Q: A methionine juts from the helical face of our target, a plasmid stabilization system protein from Eubacteriales, right where a nanobody is modelled to sit.

Target: MYQVDISPSANHILNMYTDFCVRDNGMECALRLLDSYDEKISFLEMQPKIGCSRLKYIPDKYRVLNFWPHLWFVFQIYEDSQVVKIEYIIDDRQNYGPFLR

Starting nanobody: QVQLVESGGGLVQAGGSLRLSCVVSGSISSAKIMGWYRQAPGKQRELVAAIVNGRSTYYVDSVKGRFTISKDNAKKTVYLQMNSLKPEDTADYFCNLLLVDEHIGRVWGQGTQVTVSS

Folding the sequences together gives this model.
């Protein structure tokens, strides 16, 4: 239904947390993190407007979706092109507000 | 389409060495995990070694210090250098890529047999 695109910034964060999983919790953690990511990409393809959660300090133009403990997609929906653009991945334990435009 | 072809298996005496190669056809730019798995008869397939995000490496405990995973991006090839081989290393060895573009894709080779004799 929708095409989902991931920004280079968000992809970098995904890589970083995949690396943390391998170092701190083992290979199984990294594989489960990536599976959870993939499940939520599928959700965004079908129903990007449903189940949006609320986080503080998120500019109004963005929507958020949890895909892993503390990790959230920050995305926009472009109806004309039927694209969901994941602009950021944030960790809700960090000071993420200043990084969001 | 991404395809994987393994080579380098064979029969070797205990204490010997082999180098497995996995040649990738297609793009590897989205590969987050490049790995080698093995499966001995009657056993489940197990991850042996992996490169994560092109830099972090993982090894199962039974091969640490003996096996080395590496890659050559120009040749689109993933290697497994296997030294000090033991009879318990006897298995089919499979190359695997986990690709992440928007979605996850898992690609497997057909495998290469390694037999280590006493």
């Amino acid at each position: 239904m929708y095409q989902v695109d991931i920004s280079p910034s968000a992809n970098h964060i995904l890589n970083m947390y995949t690396d943390f999983c391998v170092r701190d919790n083992g290979m199984e953690c990294a594989l489960r993190l990536l599976d959870s990511y993939d499940e939520k990409i599928s959700f965004l393809e079908m129903q990007p407007k449903i189940g949006c959660s609320r986080l503080k300090y998120i500019p109004d133009k963005y929507r958020v979706l949890n895909f892993w403990p503390h990790l959230w997609f920050v995305f926009q929906i472009y109806e004309d092109s039927q694209v969901v653009k994941i602009e950021y991945i944030i960790d809700d334990r960090q000071n993420y507000g200043p990084f969001l435009r | 389409q991404v395809q994987l072809v393994e080579s380098g298996g064979g029969l070797v005496q205990a204490g010997g060495s082999l180098r497995l190669s996995c040649v990738v056809s297609g793009s590897i730019s989205s590969a987050k995990i490049m790995g080698w798995y093995r499966q001995a008869p009657g056993k489940q397939r197990e991850l042996v070694a992996a490169i994560v995000n092109g830099r972090s490496t993982y090894y199962v405990d039974s091969v640490k210090g003996r096996f080395t995973i590496s890659k050559d991006n120009a040749k689109k090839t993933v290697y497994l250098q296997m030294n000090s081989l033991k009879p318990e290393d006897t298995a089919d060895y499979f190359c695997n890529l986990l690709l992440v573009d928007e979605h996850i894709g898992r690609v497997w080779g057909q495998g290469t047999q390694v037999t280590v004799s006493s």

How do they meet?

A: The nanobody's CDR1, CDR2 and framework surround that methionine, target Met27. CDR2 also reaches target Asp19, while CDR3 follows the target from Leu34 to Glu45. Every structure and binding effect here is computed, not measured. Numbering is sequential along each chain, and mutations are always in the nanobody.

Q: Would serine 56 to lysine, histidine 103 to glutamine and arginine 106 to tyrosine tighten or loosen the predicted grip?

A: Loosen it greatly, leaving no reliable binding position. Ser56 hydrogen-bonds to target Asp19, His103 to target Asp38 and Glu45, and Arg106 pairs with target Asp35. Any of these changes could be responsible.

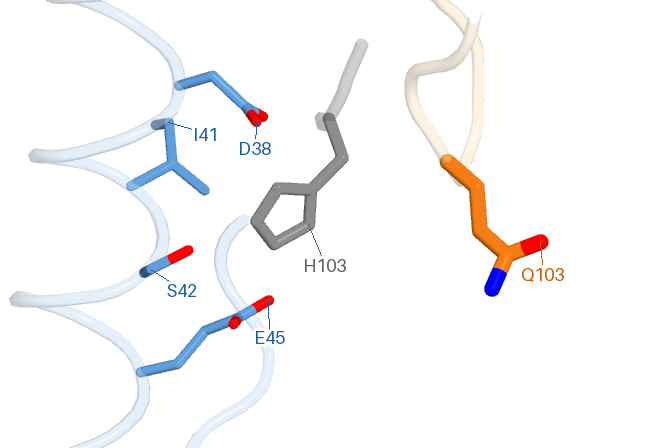
Histidine 103 to glutamine, overlaid on the earlier pose near target Asp38 and Glu45, with the old side chain gray, the new orange and target residues blue. Here and below, any dashes link polar atoms that lie close in one sampled model; the text goes by what most predictions agree on, which may be fewer bonds.

Q: If the isoleucine 104 to tyrosine variant were made, would it lose grip?

A: No, its predicted grip stays about the same. This CDR3 position gives up its hold on target Leu34 and Asp38, but new contacts elsewhere, including Ile33 against target Leu31, may compensate. The starting design remains the current lead.

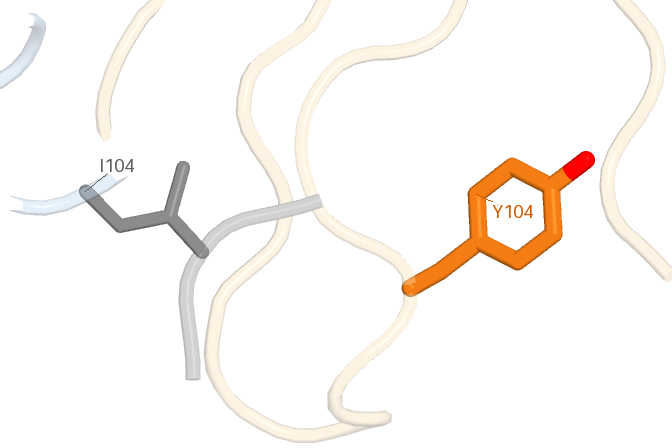
Isoleucine 104 to tyrosine, with no target residue close enough to draw.

Q: Do asparagine 53 to arginine, arginine 55 to histidine and arginine 106 to leucine reduce binding?

A: Yes, sharply in the prediction, and the complex becomes uncertain. They remove Asn53's hydrogen bonds to target Asn15 and Asp19, along with the arginines that pair with target Asp19 and Asp35.

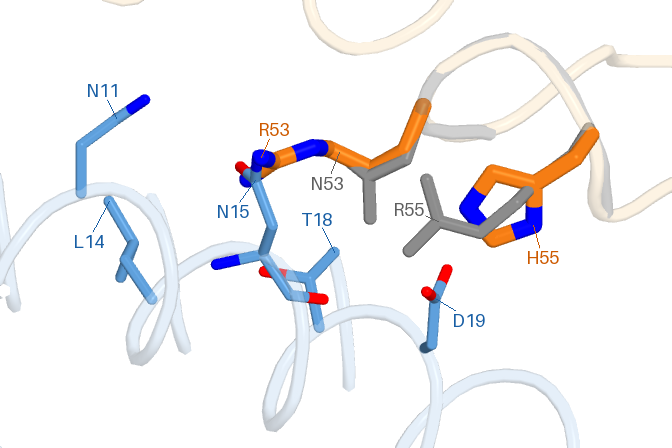
Asparagine 53 to arginine and arginine 55 to histidine, overlaid on the earlier pose near target Asn15 and Asp19.

Q: Would asparagine 53 to serine alone tighten or loosen the grip?

A: Loosen it, by prediction. Serine only grazes target Thr18 and Asp19, and is probably too short to bridge target Asn15 and Asp19 from CDR2 as the amide does.

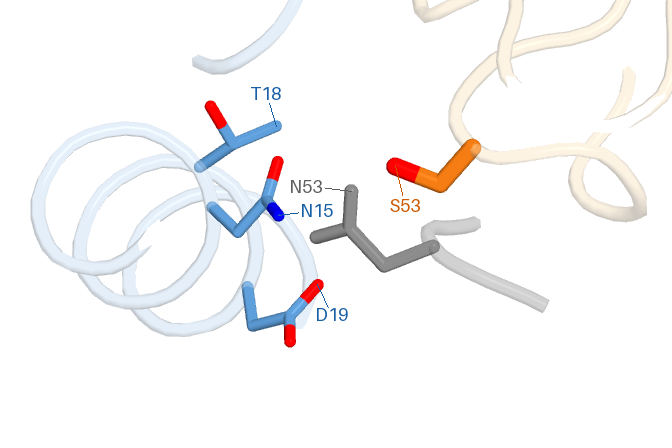
Asparagine 53 to serine, near target Asn15, Thr18 and Asp19.

Q: If the asparagine 53 to aspartate variant were made, would it lose grip?

A: Yes, its predicted grip loosens severely, with no dependable placement. Aspartate keeps the shape but cannot donate hydrogen bonds, and its negative charge would likely repel target Asp19.

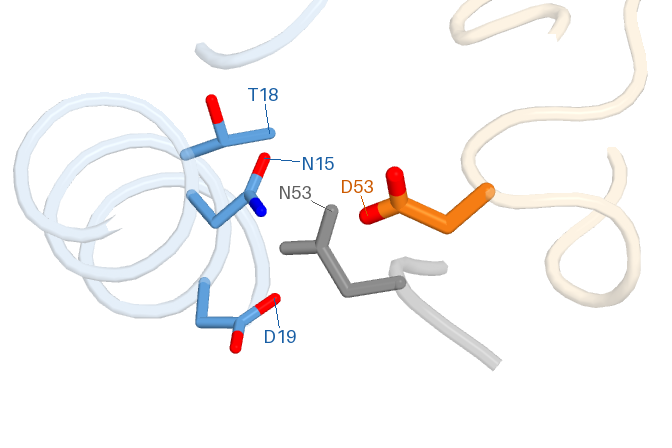
Asparagine 53 to aspartate, near target Asn15 and Asp19.

Q: Do serine 56 to valine, aspartate 101 to threonine and glutamate 102 to arginine reduce binding?

A: No, they increase predicted binding, and this design becomes the current lead. Val56 trades a hydrogen bond for packing against target Asp19, Val22 and Arg23. In CDR3, Arg102 turns a like-charge encounter with target Asp5 into a salt bridge and bonds to target Val4's backbone, while Thr101 brushes target Tyr37. Their shares cannot be separated.

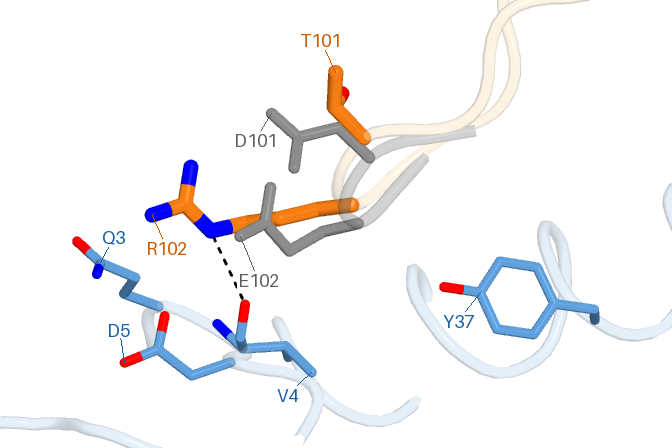
Glutamate 102 to arginine and aspartate 101 to threonine, near target Val4, Asp5 and Tyr37.

Q: Would lysine 32 to alanine, arginine 55 to glycine and valine 56 to serine tighten or loosen the grip?

A: Loosen it, the prediction says. CDR1 loses Lys32's hydrogen bond to target Asn15, and CDR2 loses Arg55's salt bridge to target Asp19. Ser56 bonds to that aspartate again, but Asn53 lets go of it.

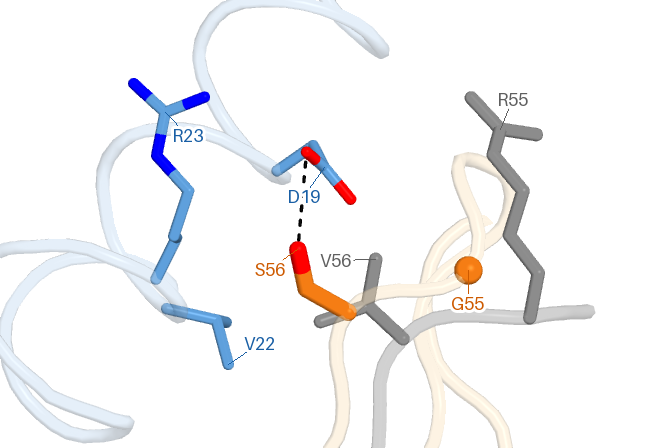
Valine 56 to serine and arginine 55 to glycine, near target Asp19, Val22 and Arg23.

Q: If the leucine 98 to arginine variant were made, would it lose grip?

A: Yes, its predicted grip loosens greatly. This CDR3 position still touches target Leu34 and even gains a salt bridge to target Asp35, but Arg102's backbone bond to target Tyr37 disappears. Fitting a long, charged side chain into a greasy spot may cost more than the bridge repays.

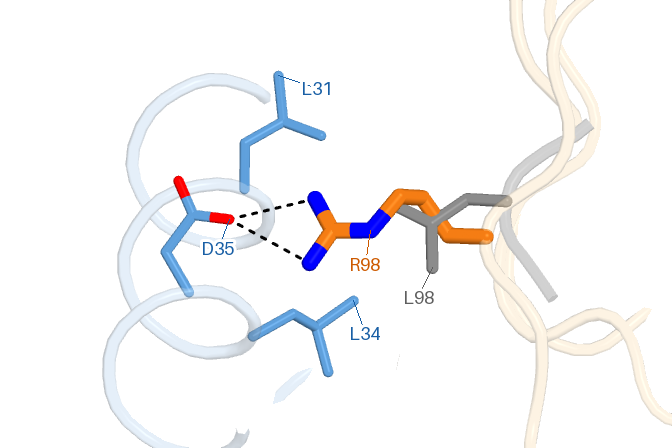
Leucine 98 to arginine, near target Leu31, Leu34 and Asp35.

Q: Do serine 30 to aspartate, leucine 99 to valine and valine 100 to glycine reduce binding?

A: No, predicted binding holds, and the current lead stays. Positions 30 and 99 have no lasting contact either way. Glycine abandons target Tyr37, but Ile104 moves against that ring, perhaps covering the loss.

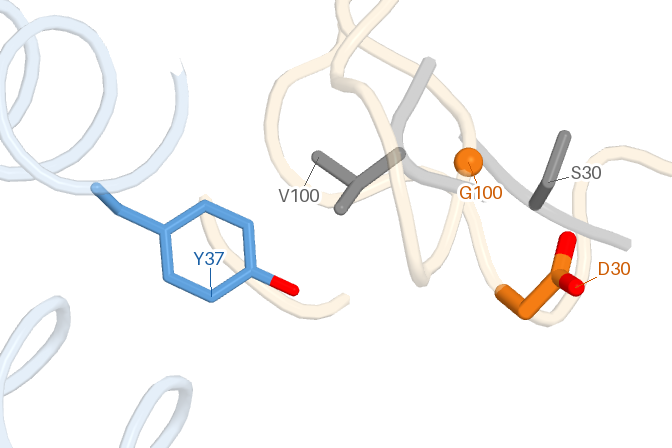
Valine 100 to glycine and serine 30 to aspartate, with target Tyr37.

Q: Would lysine 32 to histidine, alanine 50 to isoleucine and asparagine 53 to glutamine tighten or loosen the grip?

A: Loosen it drastically, with no trustworthy complex predicted. Lys32 and Asn53 both bond to target Asn15, and little Ala50 rests against target Met27, where isoleucine might not fit. No single culprit can be named.

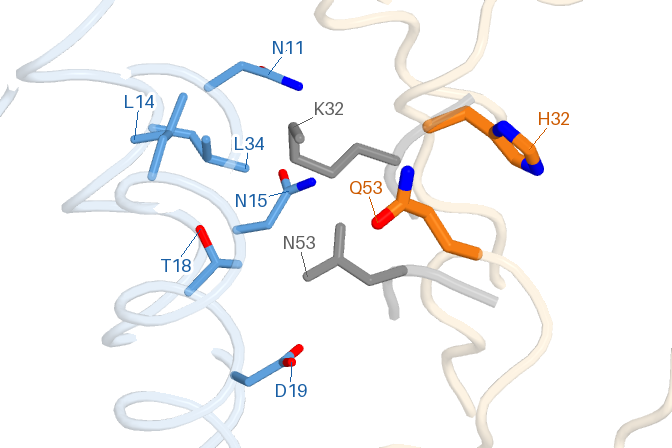
Asparagine 53 to glutamine and lysine 32 to histidine, overlaid on the earlier pose near target Asn15 and Asp19.

Q: If the variant with lysine 32 to arginine, valine 52 to threonine and glycine 105 to phenylalanine were made, would it lose grip?

A: No, its predicted grip tightens, making it the current lead. Arg32's broad tip bonds to both target Asn11 and Asn15. Thr52 keeps valine's contact with target Val22 and adds a hydroxyl that bonds to target Asp19, perhaps covering for Asn53, whose bonds vanish. Phe105 finds no steady partner. The gain belongs to the set.

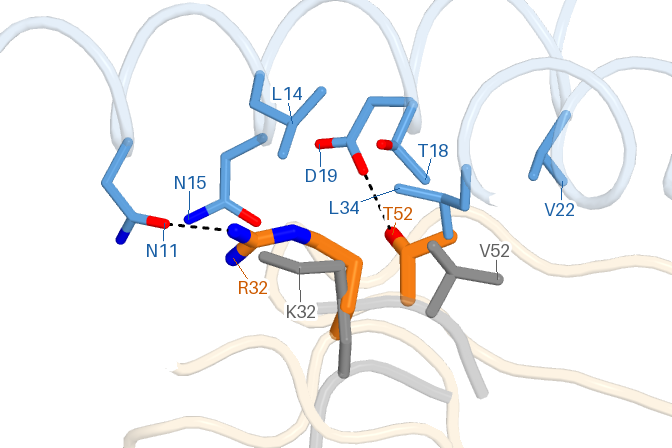
Lysine 32 to arginine and valine 52 to threonine, near target Asn11, Asn15, Asp19 and Val22.

Q: Does serine 30 to aspartate alone reduce binding?

A: No, predicted binding holds, and the current lead is unchanged. Neither side chain engages the target from this CDR1 position. Elsewhere, Arg102's salt bridge to target Asp5 drops away at no evident cost.

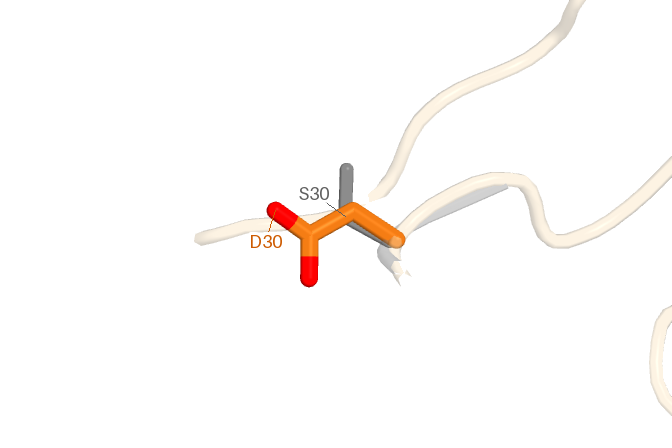
Serine 30 to aspartate, with no target residue within drawing range.

Q: Would arginine 102 to valine tighten or loosen the grip?

A: Tighten it, by prediction, giving a new current lead. Valine surrenders the salt bridge to target Asp5, keeps the backbone bond to target Tyr37, and nestles between target Val4 and Ile41. Covering these nonpolar side chains appears more valuable than pairing charges.

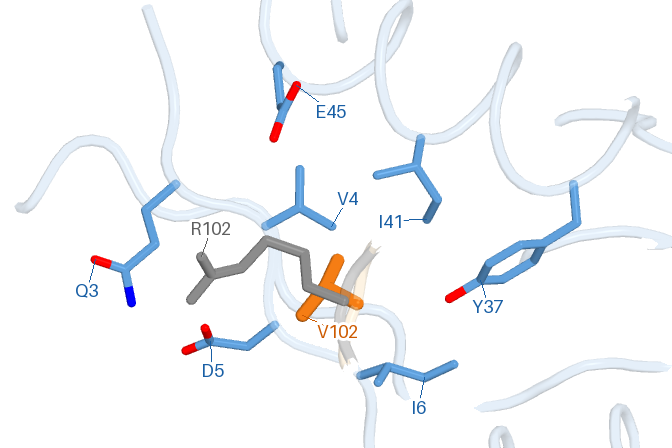
Arginine 102 to valine, near target Val4, Asp5, Tyr37 and Ile41.

Q: If the variant with arginine 32 to glutamate, glycine 54 to lysine and histidine 103 to methionine were made, would it lose grip?

A: Yes, its predicted grip loosens greatly, and its placement is unresolved. Gly54 only skirts target Asp19, but the other positions matter visibly: glutamate cannot donate Arg32's bonds to target Asn11 and Asn15, nor methionine His103's to target Asp38 and Glu45. Either loss could contribute.

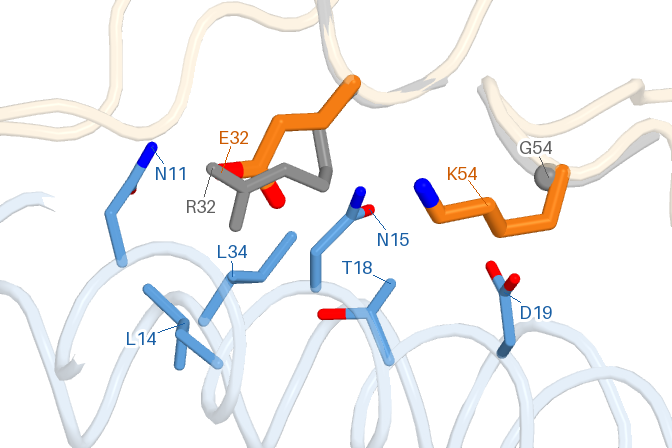
Arginine 32 to glutamate and glycine 54 to lysine, overlaid on the earlier pose near target Asn11, Asn15 and Asp19.

Q: Do valine 102 to lysine, histidine 103 to lysine and isoleucine 104 to leucine reduce binding?

A: Yes, they reduce predicted binding. The lysines form salt bridges to target Asp5 and Asp38, but Lys102 leaves target Val4 and Ile41, Lys103 misses target Glu45, and Leu104 slips off target Tyr37. Charge pairing seems a poor substitute for close fit here.

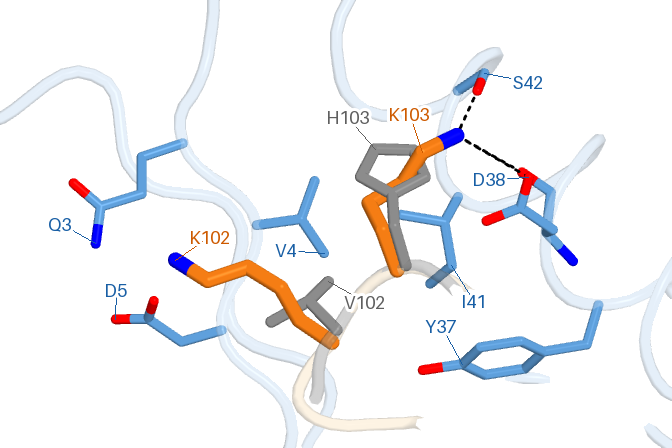
Histidine 103 to lysine and valine 102 to lysine, near target Asp5, Asp38 and Ile41.

Q: Would arginine 106 to tyrosine alone tighten or loosen the grip?

A: Neither, likely, according to the prediction, so the current lead stands. Arg106 now only skims target Leu31 and Asp35, and tyrosine does the same, so little seems at stake.

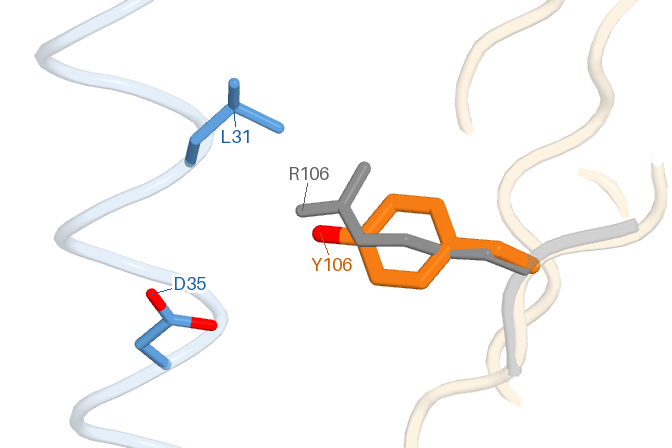
Arginine 106 to tyrosine, near target Leu31 and Asp35.

Q: If the variant with isoleucine 33 to threonine, threonine 57 to leucine and tyrosine 58 to arginine were made, would it lose grip?

A: Yes, its predicted grip loosens severely, with no credible arrangement. Thr57 is marginal, but Ile33 and Tyr58 both press against target Met27. More polar replacements plausibly spoil the methionine's nonpolar enclosure.

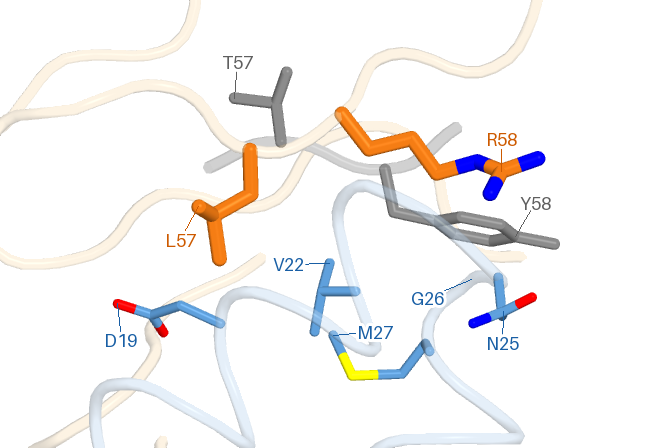
Tyrosine 58 to arginine and threonine 57 to leucine, near target Val22, Gly26 and Met27.

Q: Do arginine 32 to asparagine, tyrosine 58 to aspartate and valine 102 to leucine reduce binding?

A: Yes, predicted binding falls. Leu102 preserves valine's contacts, and Asp58 still meets target Gly26 and Met27, adding a bond to the latter's backbone. The shorter Asn32 loses target Asn11, Asn15 and Thr18, making it the clearest suspect, though it is not isolated.

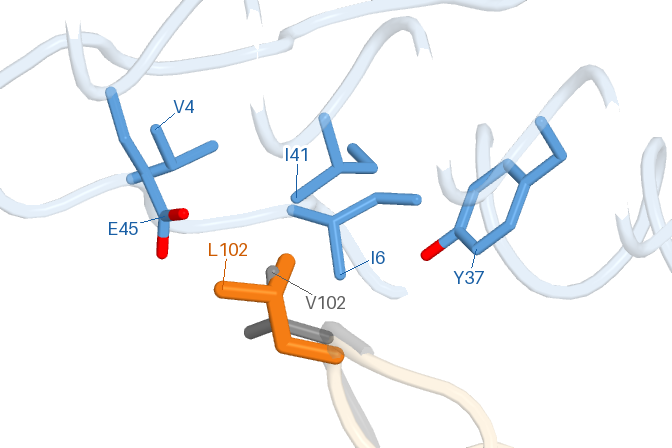
Valine 102 to leucine, near target Val4, Tyr37 and Ile41.

Q: Would asparagine 53 to glutamine, glycine 54 to arginine and valine 56 to methionine tighten or loosen the grip?

A: Neither, likely, as modelled. Gln53 bonds to target Asn15, Arg54 pairs with target Asp19, and Met56 keeps valine's partners, while Thr52 slips off target Val22. The contacts do not clearly explain why these additions bring no gain.

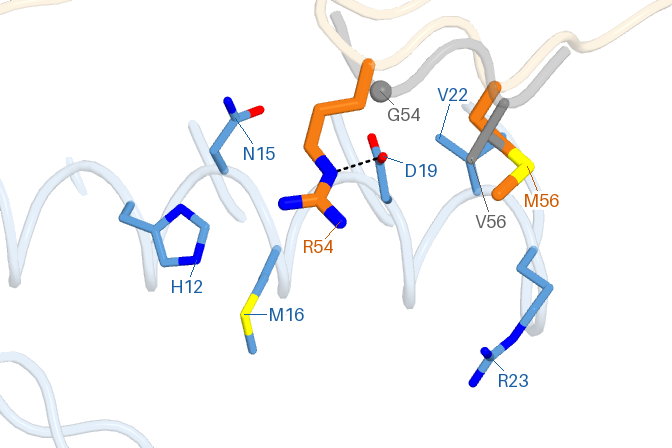
Valine 56 to methionine and glycine 54 to arginine, near target Asn15, Asp19, Val22 and Arg23.

Q: Which design is best overall?

A: The current lead, carrying Arg32, Thr52, Val56, Thr101, Val102 and Phe105. It is predicted to bind far better than the start, with a confidently modelled interface.

Final nanobody: QVQLVESGGGLVQAGGSLRLSCVVSGSISSARIMGWYRQAPGKQRELVAAITNGRVTYYVDSVKGRFTISKDNAKKTVYLQMNSLKPEDTADYFCNLLLVTVHIFRVWGQGTQVTVSS

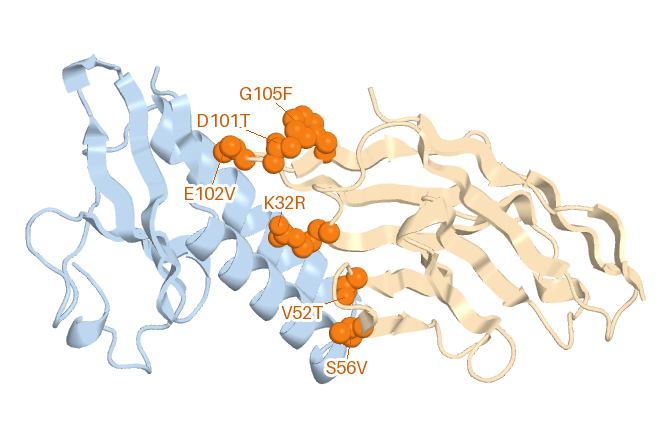
The final complex, with the target pale blue, the nanobody pale orange and side chains differing from the start as orange spheres.

Q: What does this target want from a binder?

A: The predictions favor enclosing target Met27 with nanobody Ile33, Leu47, Ala50 and Tyr58. Nearby, they favor a long hydrogen-bond donor at 32 for target Asn11 and Asn15, a small donor at 52 for target Asp19, and a nonpolar side chain at 56 against target Val22, though those mutations arrive in groups.

In CDR3, they favor leucine at 98 against target Leu34, a compact hydrophobe at 102 between target Val4 and Ile41, and histidine at 103 linking target Asp38 and Glu45. Val100 and Ile104 add packing but seem replaceable, and positions 30 and 106 are tolerant.

They disfavor a negative charge facing target Asp19, arginine at 98, and shortening or reversing the charge at 32. Despite this target's many acidic residues, they also argue against trading snug nonpolar contact for a salt bridge.